# Fitting a helical minibinder to a beta-lactamase

How can a small protein cover a surface where exposed aromatic and aliphatic side chains lie among charged ones? Burying nonpolar groups is favorable, but polar groups that lose water need new partners. This site belongs to a beta-lactamase from Arcobacter acticola, possibly one domain of it.

Target: MAKMYYMGRGTKTDKEQALYWFTKAADASNPVAQANLAMMYLSADGVSKDVEKAIVLFTKAAEQNNLPSMLRLADLYGKGNETSLNYEKSFYWYEKAAQLNSTSAIYHVGLYYYHGYGVQKDVDKGIKYIREAKDKGYKRAENFFKLNNIR

Starting binder, with two helices and 64 residues: QEEEEDEEFAAAIREIVRMFMQFMKEVSDDDGDERQMFRQFIELLKLIIEEYRKEMEERRRRRQ

Computed backbone of the complex, before any changes:
């Protein structure tokens, strides 16, 4: 029946207990815990949605070179649908992720140069980055060349 | 009693794994070092298990 732990503790959902352990590890500066906890706040998974708290946690993880957090921050700032649009911050995090050889980040750095998003427009530099991503197998980069009739 | 706490903790671990696997799916369009991310997640799990063991040991001491 109620396998209530004594005895004064009550019953918790699996999600509430996962939140407890992720929060403890994130408070101890574990970047994987910070990134996962940020995702819980962004997606309202086990907690109420809190985009600003998610950004704080993603930023802490990204400062410790957590690549998924860098990409998530760059996407959040570059779309502006969850937080205010900020191409400069978006470019900053894509550039950091590109330095870690993220193929999707290399592509986005190229796009940002090509269009002048958050950085002074430089079409030739943009094409060089996008070609690097294409050469690494990134399909969006392949499509870019087809759509723009660039070899 | 401790058995029930261990069962609750095991359920929490399964949920943590589920959340991590969902996280991995959302970042999968980059072929970054997935092995590295799994290694880092395993280290996180080890830290959580050790912290649980410390909490359970502390509870035993308080009962004396």
């Amino acid at each position: 029946m109620a396998k209530m732990y004594y005895m004064g503790r009550g019953t918790k959902t699996d999600k509430e207990q996962a939140l407890y352990w992720f929060t403890k590890a994130a408070d101890a500066s574990n970047p994987v815990a910070q990134a996962n906890l940020a995702m819980m706040y962004l997606s309202a998974d086990g907690v109420s949605k809190d985009v600003e708290k998610a950004i704080v946690l993603f930023t802490k993880a990204a400062e410790q070179n957590n690549l998924p957090s860098m990409l998530r921050l760059a996407d959040l700032y570059g779309k502006g649908n969850e937080t205010s649009l900020n191409y400069e911050k978006s470019f900053y995090w894509y550039e950091k992720a590109a330095q870690l050889n993220s193929t999707s980040a290399i592509y986005h750095v190229g796009l940002y140069y090509y269009h002048g998003y958050g950085v002074q427009k430089d079409v030739d530099k943009g094409i060089k980055y996008i070609r690097e991503a294409k050469d690494k197998g990134y399909k969006r980069a392949e499509n870019f060349f087809k759509l723009n009739n660039i070899r | 009693q401790e058995e029930e706490e261990d069962e609750e903790f095991a359920a929490a671990i399964r949920e943590i794994v589920r959340m991590f696997m969902q996280f991995m799916k959302e970042v999968s369009d980059d072929d970054g070092d997935e092995r590295q991310m799994f290694r880092q997640f395993i280290e996180l799990l080890k830290l959580i298990i050790e912290e649980y063991r410390k909490e359970m040991e502390e509870r035993r001491r308080r009962r004396q």

Structures and binding changes alike come from computation, not laboratory measurement. Mutations always refer to the binder, and each variant is compared with its parent, the best design so far.

## 1. Q1D + F23Y + Y52P

Gln1 has no steady contact, Phe23 packs against target Met39 and Pro68, and Tyr52 against target Trp21. How does the variant fare?

Prediction: It ranks far lower, and no reliable binding geometry emerges. Proline may disrupt the second helix, or the added hydroxyl may fit poorly, but contacts cannot settle this.

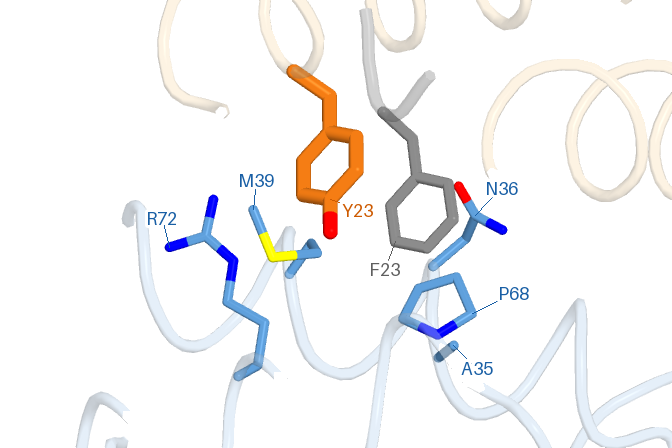
F23Y near target Ala35, Asn36, Met39, Pro68 and Arg72, with the old side chain gray, the new orange and target residues blue. Only one of the repeated predictions is pictured each time, with dashes for its possible hydrogen bonds; the text goes by what most predictions agree on, which may be fewer bonds.

## 2. F20L + F23A + R59K

Phe20 rests on target Val32, Phe23 on target Met39 and Pro68, and Arg59 makes no lasting contact. What follows from replacing both rings?

Prediction: The variant is predicted to diminish binding. Leu20 meets target Phe22 instead, while Ala23 only grazes target Asn36. Lost nonpolar coverage is a likely cause.

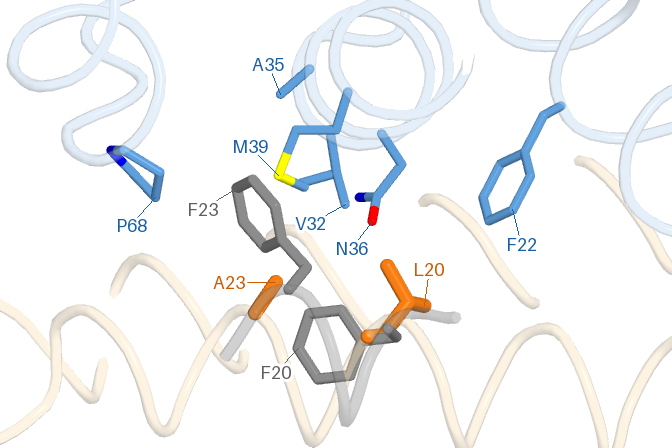
F23A and F20L near target Phe22, Val32, Asn36, Met39 and Pro68.

## 3. M19L + Q40A

Met19 lies against target Ala18, Phe22 and Met40, while Gln40 skims target Val32. What do shorter side chains do?

Prediction: They are predicted to boost binding, and this becomes the parent. Leu19 keeps target Phe22 and Met40, Ala40 stays peripheral, and binder Glu15 gains a salt bridge to target Lys15. Leucine may fit with less loss of flexibility, though either mutation could be responsible.

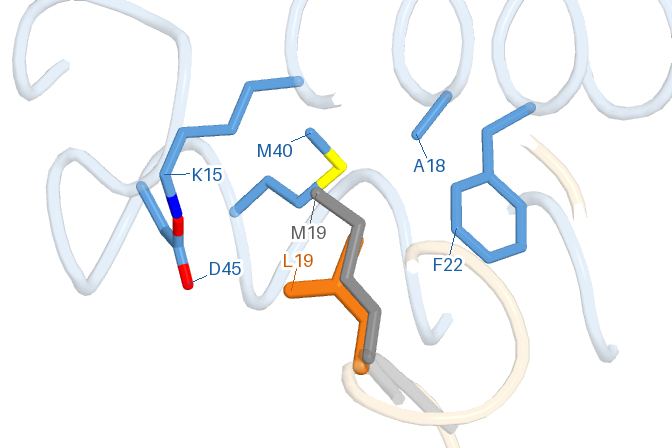
M19L near target Ala18, Phe22 and Met40.

## 4. A11R + R39K + R59K

Ala11 scarcely reaches target Asp14, and neither Arg39 nor Arg59 has a steady partner. How does the complex respond?

Prediction: The mutations are predicted to stabilize it, and all carry forward. Arg11 packs against target Asp14 and forms a salt bridge with it. Neither lysine engages the target, making this charge pair the likeliest explanation.

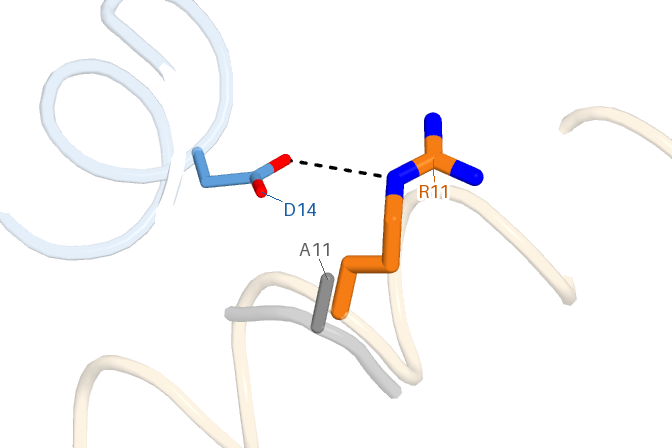
A11R beside target Asp14.

## 5. D31K + A40I + E55L

Asp31 hydrogen-bonds to target Thr103, and Ala40 brushes target Val32. Glu55 touches target Trp21, hydrogen-bonds to Tyr20 and pairs with Lys24. Where does this variant rank?

Prediction: Far lower. Ile40 packs on target Val32 and Leu55 on target Tyr6 and Trp21, but Lys31 finds no partner. The added packing apparently cannot repay the lost polar bonds.

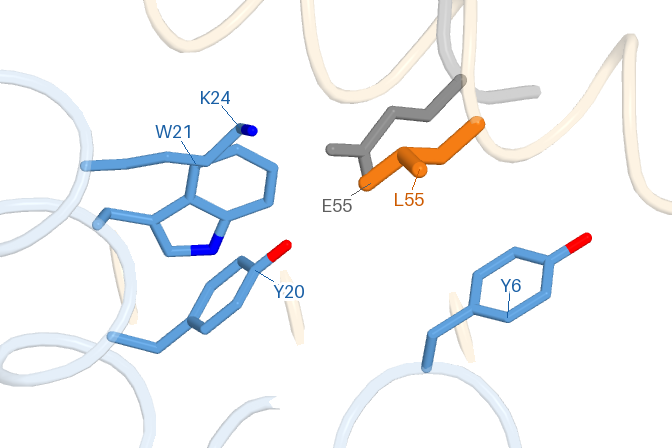
E55L near target Tyr6, Tyr20, Trp21 and Lys24.

## 6. A12F + F23L

Ala12 sits against target Gln17, while Phe23 in this parent covers target Ala35, Asn36, Met39 and Pro68. What happens when one ring is added and another removed?

Prediction: The pair is predicted to destabilize the complex greatly. Phe12 reaches target Trp21, Leu23 loses target Met39, and the binder shifts. Crowding at 12 or underfilling at 23 could be responsible.

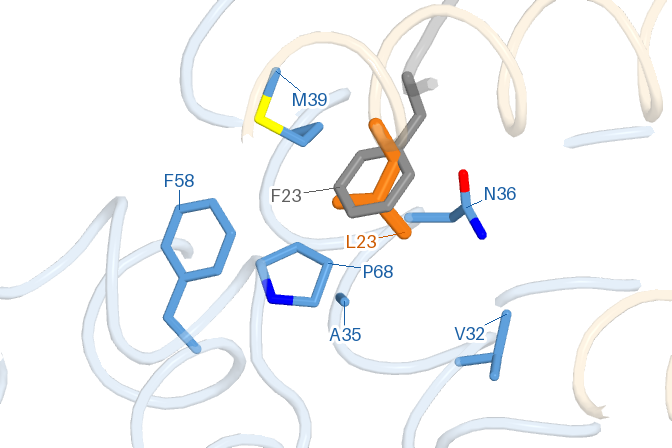
F23L near target Ala35, Asn36, Met39 and Pro68.

## 7. Q22R + I48M + Y52F

Gln22 has no regular partner, while Ile48 and Tyr52 both lean on target Trp21. What is the net effect?

Prediction: The rank is about the same, so the parent stays. Arg22 forms a salt bridge with target Asp45, and Met48 and Phe52 keep target Trp21. Met48 also reaches target Phe22 as binder Leu44 loses it, perhaps an even trade.

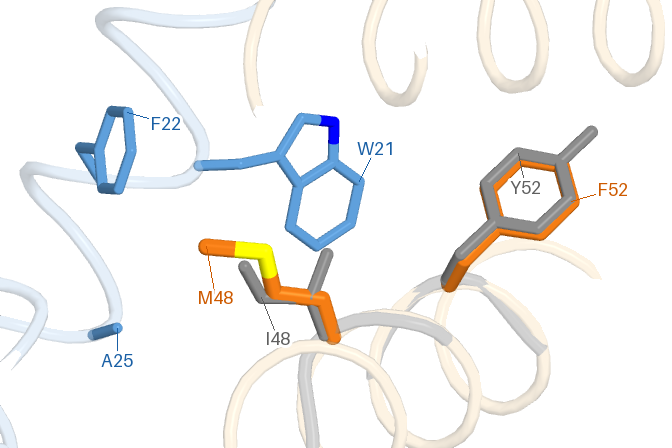
I48M and Y52F near target Trp21, Phe22 and Ala25.

## 8. R11K + F41Y

Arg11 pairs with target Asp14, and Phe41 lightly touches target Val32. How do two conservative mutations fare?

Prediction: They are predicted to diminish binding sharply. Lys11 loses the salt bridge, and Tyr41 has no steady contact. Arginine's longer, forked side chain may reach the carboxylate better, although the added hydroxyl could also matter.

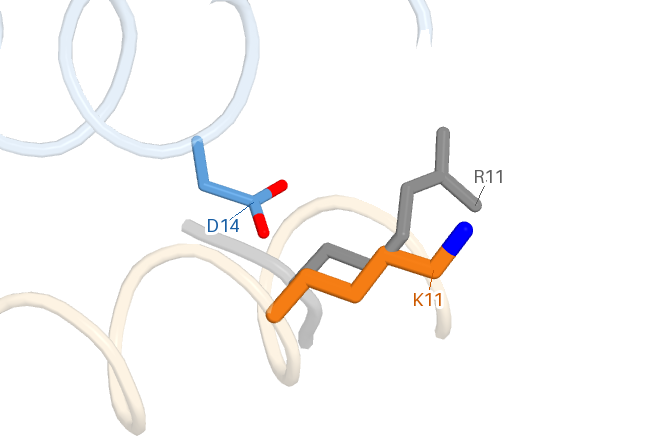
R11K beside target Asp14.

## 9. V27T + Y52F

Val27 contacts target Pro68, and Tyr52 target Trp21. What does gaining one hydroxyl and losing another do?

Prediction: The rank hardly moves, and the parent is retained. Both contacts survive, probably because each replacement preserves the general shape.

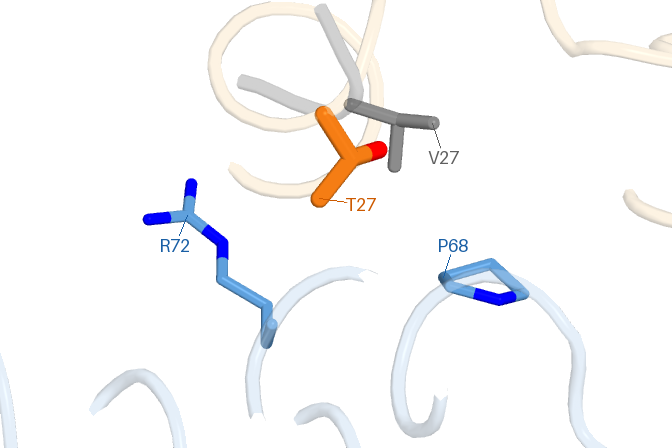
V27T near target Pro68 and Arg72.

## 10. R11K + F23Q + Y52M

Arg11 pairs with target Asp14, Phe23 spans target Ala35, Asn36, Met39 and Pro68, and Tyr52 meets target Trp21. How does this combination compare?

Prediction: It ranks far lower. Met52 keeps its contact, but Lys11 touches target Asp14 without a salt bridge, and Gln23 only skims the patch that phenylalanine covered. Both losses plausibly contribute.

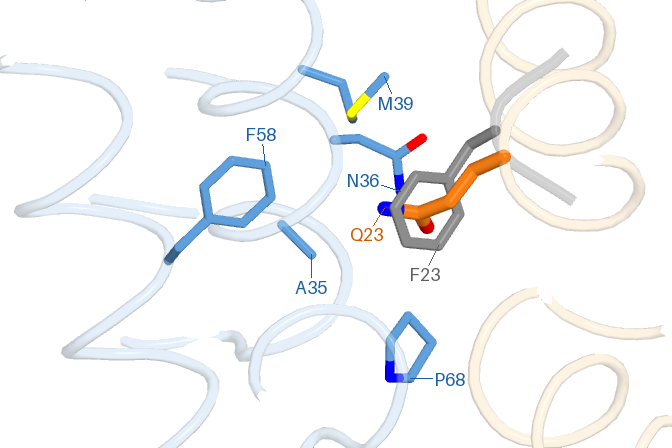
F23Q near target Ala35, Asn36, Met39, Phe58 and Pro68.

## 11. E26D + F41M + E51V

Glu26 packs against target Met39, and Phe41 grazes target Val32. Glu51 touches target Trp21 and pairs with Lys24. What happens to the complex?

Prediction: The variant is predicted to destabilize it. Asp26 just reaches target Arg72, Met41 has no steady contact, and Val51 keeps only target Trp21. Losing the salt bridge may contribute, as may the weaker helix preference of aspartate and valine.

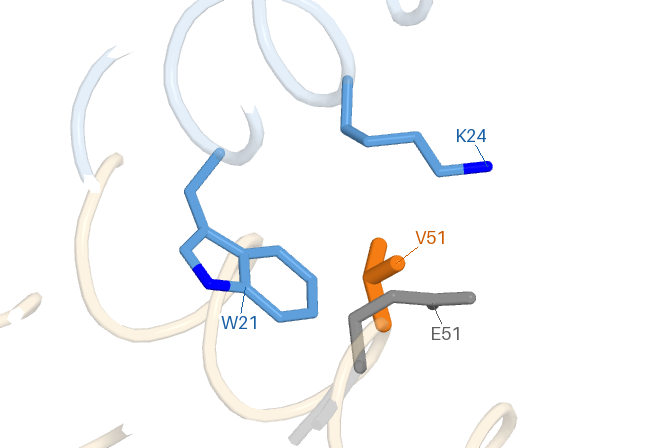
E51V near target Trp21 and Lys24.

## 12. I16A + D29G

Ile16 lies against target Ala18, Trp21 and Phe22, and loop residue Asp29 pairs with target Arg140. What does trimming both do?

Prediction: It is predicted to diminish binding greatly. Ala16 retains only target Phe22, and Gly29 cannot form the salt bridge. Reduced packing and the missing charge are both plausible causes.

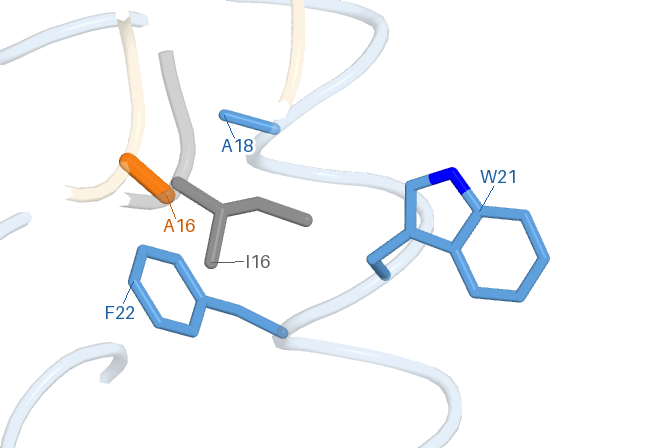
I16A near target Ala18, Trp21 and Phe22.

## 13. I16V + E26L + L44Q

Ile16 contacts target Ala18, Trp21 and Phe22, Glu26 target Met39, and Leu44 target Phe22, Asn30, Val32 and Ala33. Where does the variant land?

Prediction: Roughly level with the parent, which stays. The binder shifts: Val16 keeps only target Phe22, Leu26 meets target Arg72, and Gln44 hydrogen-bonds to target Asn30. The new contacts may offset the lost packing.

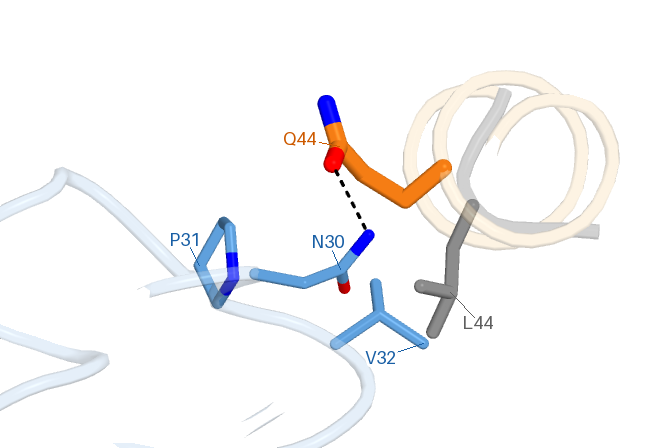
L44Q near target Asn30, Pro31 and Val32, with the old binder superimposed on the new pose.

## 14. F20Q + V27T

Phe20 rests on target Val32, and Val27 on target Pro68. What do polar replacements bring?

Prediction: They are predicted to boost binding, giving a new parent. Gln20 hydrogen-bonds to target Asn36, Thr27 touches target Pro68, Leu71 and Arg72, and binder Phe23 gains target Phe58 and Arg72. Since V27T changed little in variant 9, glutamine or the combination may be responsible.

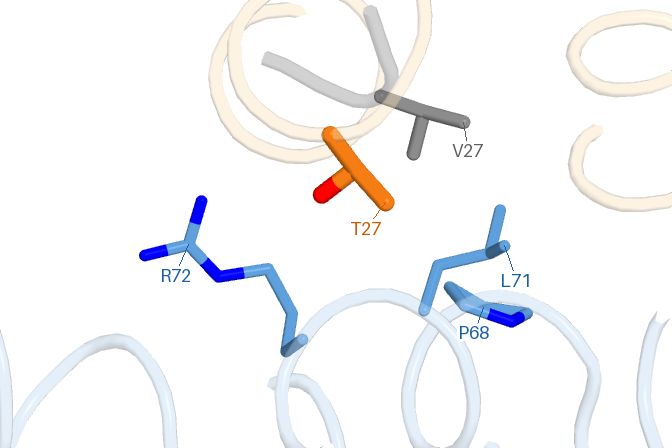
V27T near target Pro68, Leu71 and Arg72.

## 15. Q20F + Q22R

Gln20 hydrogen-bonds to target Asn36, while Gln22 lacks a steady partner. What follows from restoring the ring and adding a charge?

Prediction: The rank is essentially unchanged, and the parent stands. Phe20 loses the hydrogen bond, while Arg22 pairs with target Asp45. These may cancel, or the hydrogen bond may matter little.

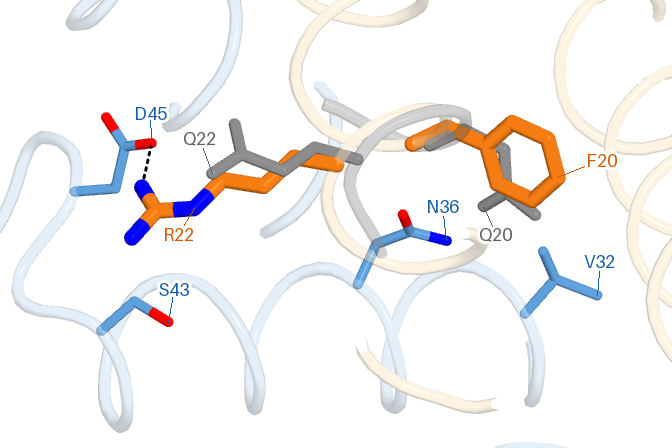
Q20F and Q22R near target Val32, Asn36, Ser43 and Asp45.

## 16. Q22R + S28F + Y52F

Gln22 has no lasting contact, Ser28 brushes target Leu71 and Ser104, and Tyr52 meets target Trp21. How does this set rank?

Prediction: About the same, so it is not kept. Phe28 covers target Leu67, Pro68 and Leu71, and Phe52 keeps target Trp21. Arg22 pairs with target Asp45 as binder Arg18 lets go, so the gains may partly be exchanges.

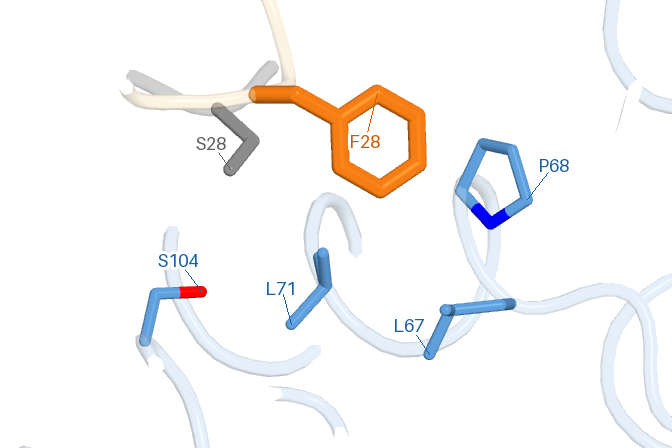
S28F near target Leu67, Pro68, Leu71 and Ser104.

## 17. I16A + Q36E + M37H

Ile16 packs against target Ala18, Trp21 and Phe22, Gln36 against target Leu67, and Met37 against target Pro68. How does the complex respond?

Prediction: The variant is predicted to destabilize it severely. Ala16 again keeps only target Phe22, Glu36 disengages, and His37 touches target Leu67 and Pro68. Alanine may be too small, though added polarity beside nonpolar target residues could also cost.

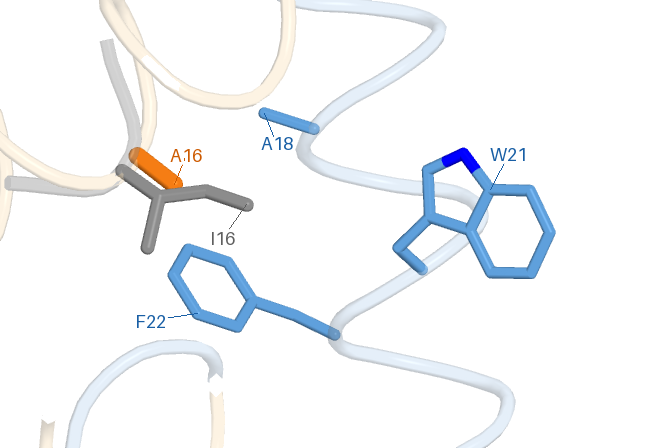
I16A beside target Ala18, Trp21 and Phe22.

## What this target wants

Variant 14 is the best overall. It ranks far higher than the start, has a confidently modelled interface, and carries A11R + M19L + F20Q + V27T + R39K + Q40A + R59K.

Final binder: QEEEEDEEFARAIREIVRLQMQFMKETSDDDGDERQMFKAFIELLKLIIEEYRKEMEEKRRRRQ

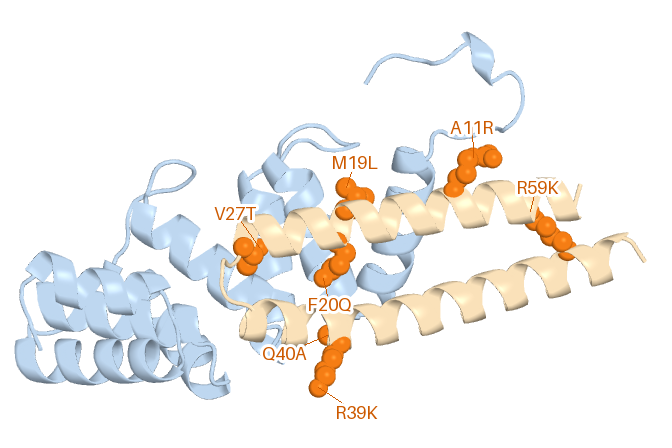
The final complex, with the target pale blue, the binder pale orange and side chains that differ from the start as orange spheres.

The predictions favor two nonpolar contact regions. Binder Phe23 covers the patch around target Met39, Phe58 and Pro68, while binder Ile16, Leu19, Leu44, Ile48 and an aromatic ring at 52 gather around target Trp21 and Phe22.

Around these, they favor matched charges: binder Arg11 with target Asp14, Asp29 with target Arg140, and Glu51 and Glu55 with target Lys24. Binder Gln20 and Thr27 suit the mixed surface near target Asn36 and Arg72, though neither is shown to be essential.

They disfavor replacing Phe23, alanine at 16, lysine at 11, proline within the second helix, and removing those paired acids. Extra contacts from binder Arg22 or Phe28 bring no evident gain. Because every variant combines mutations, each single-position preference remains an inference.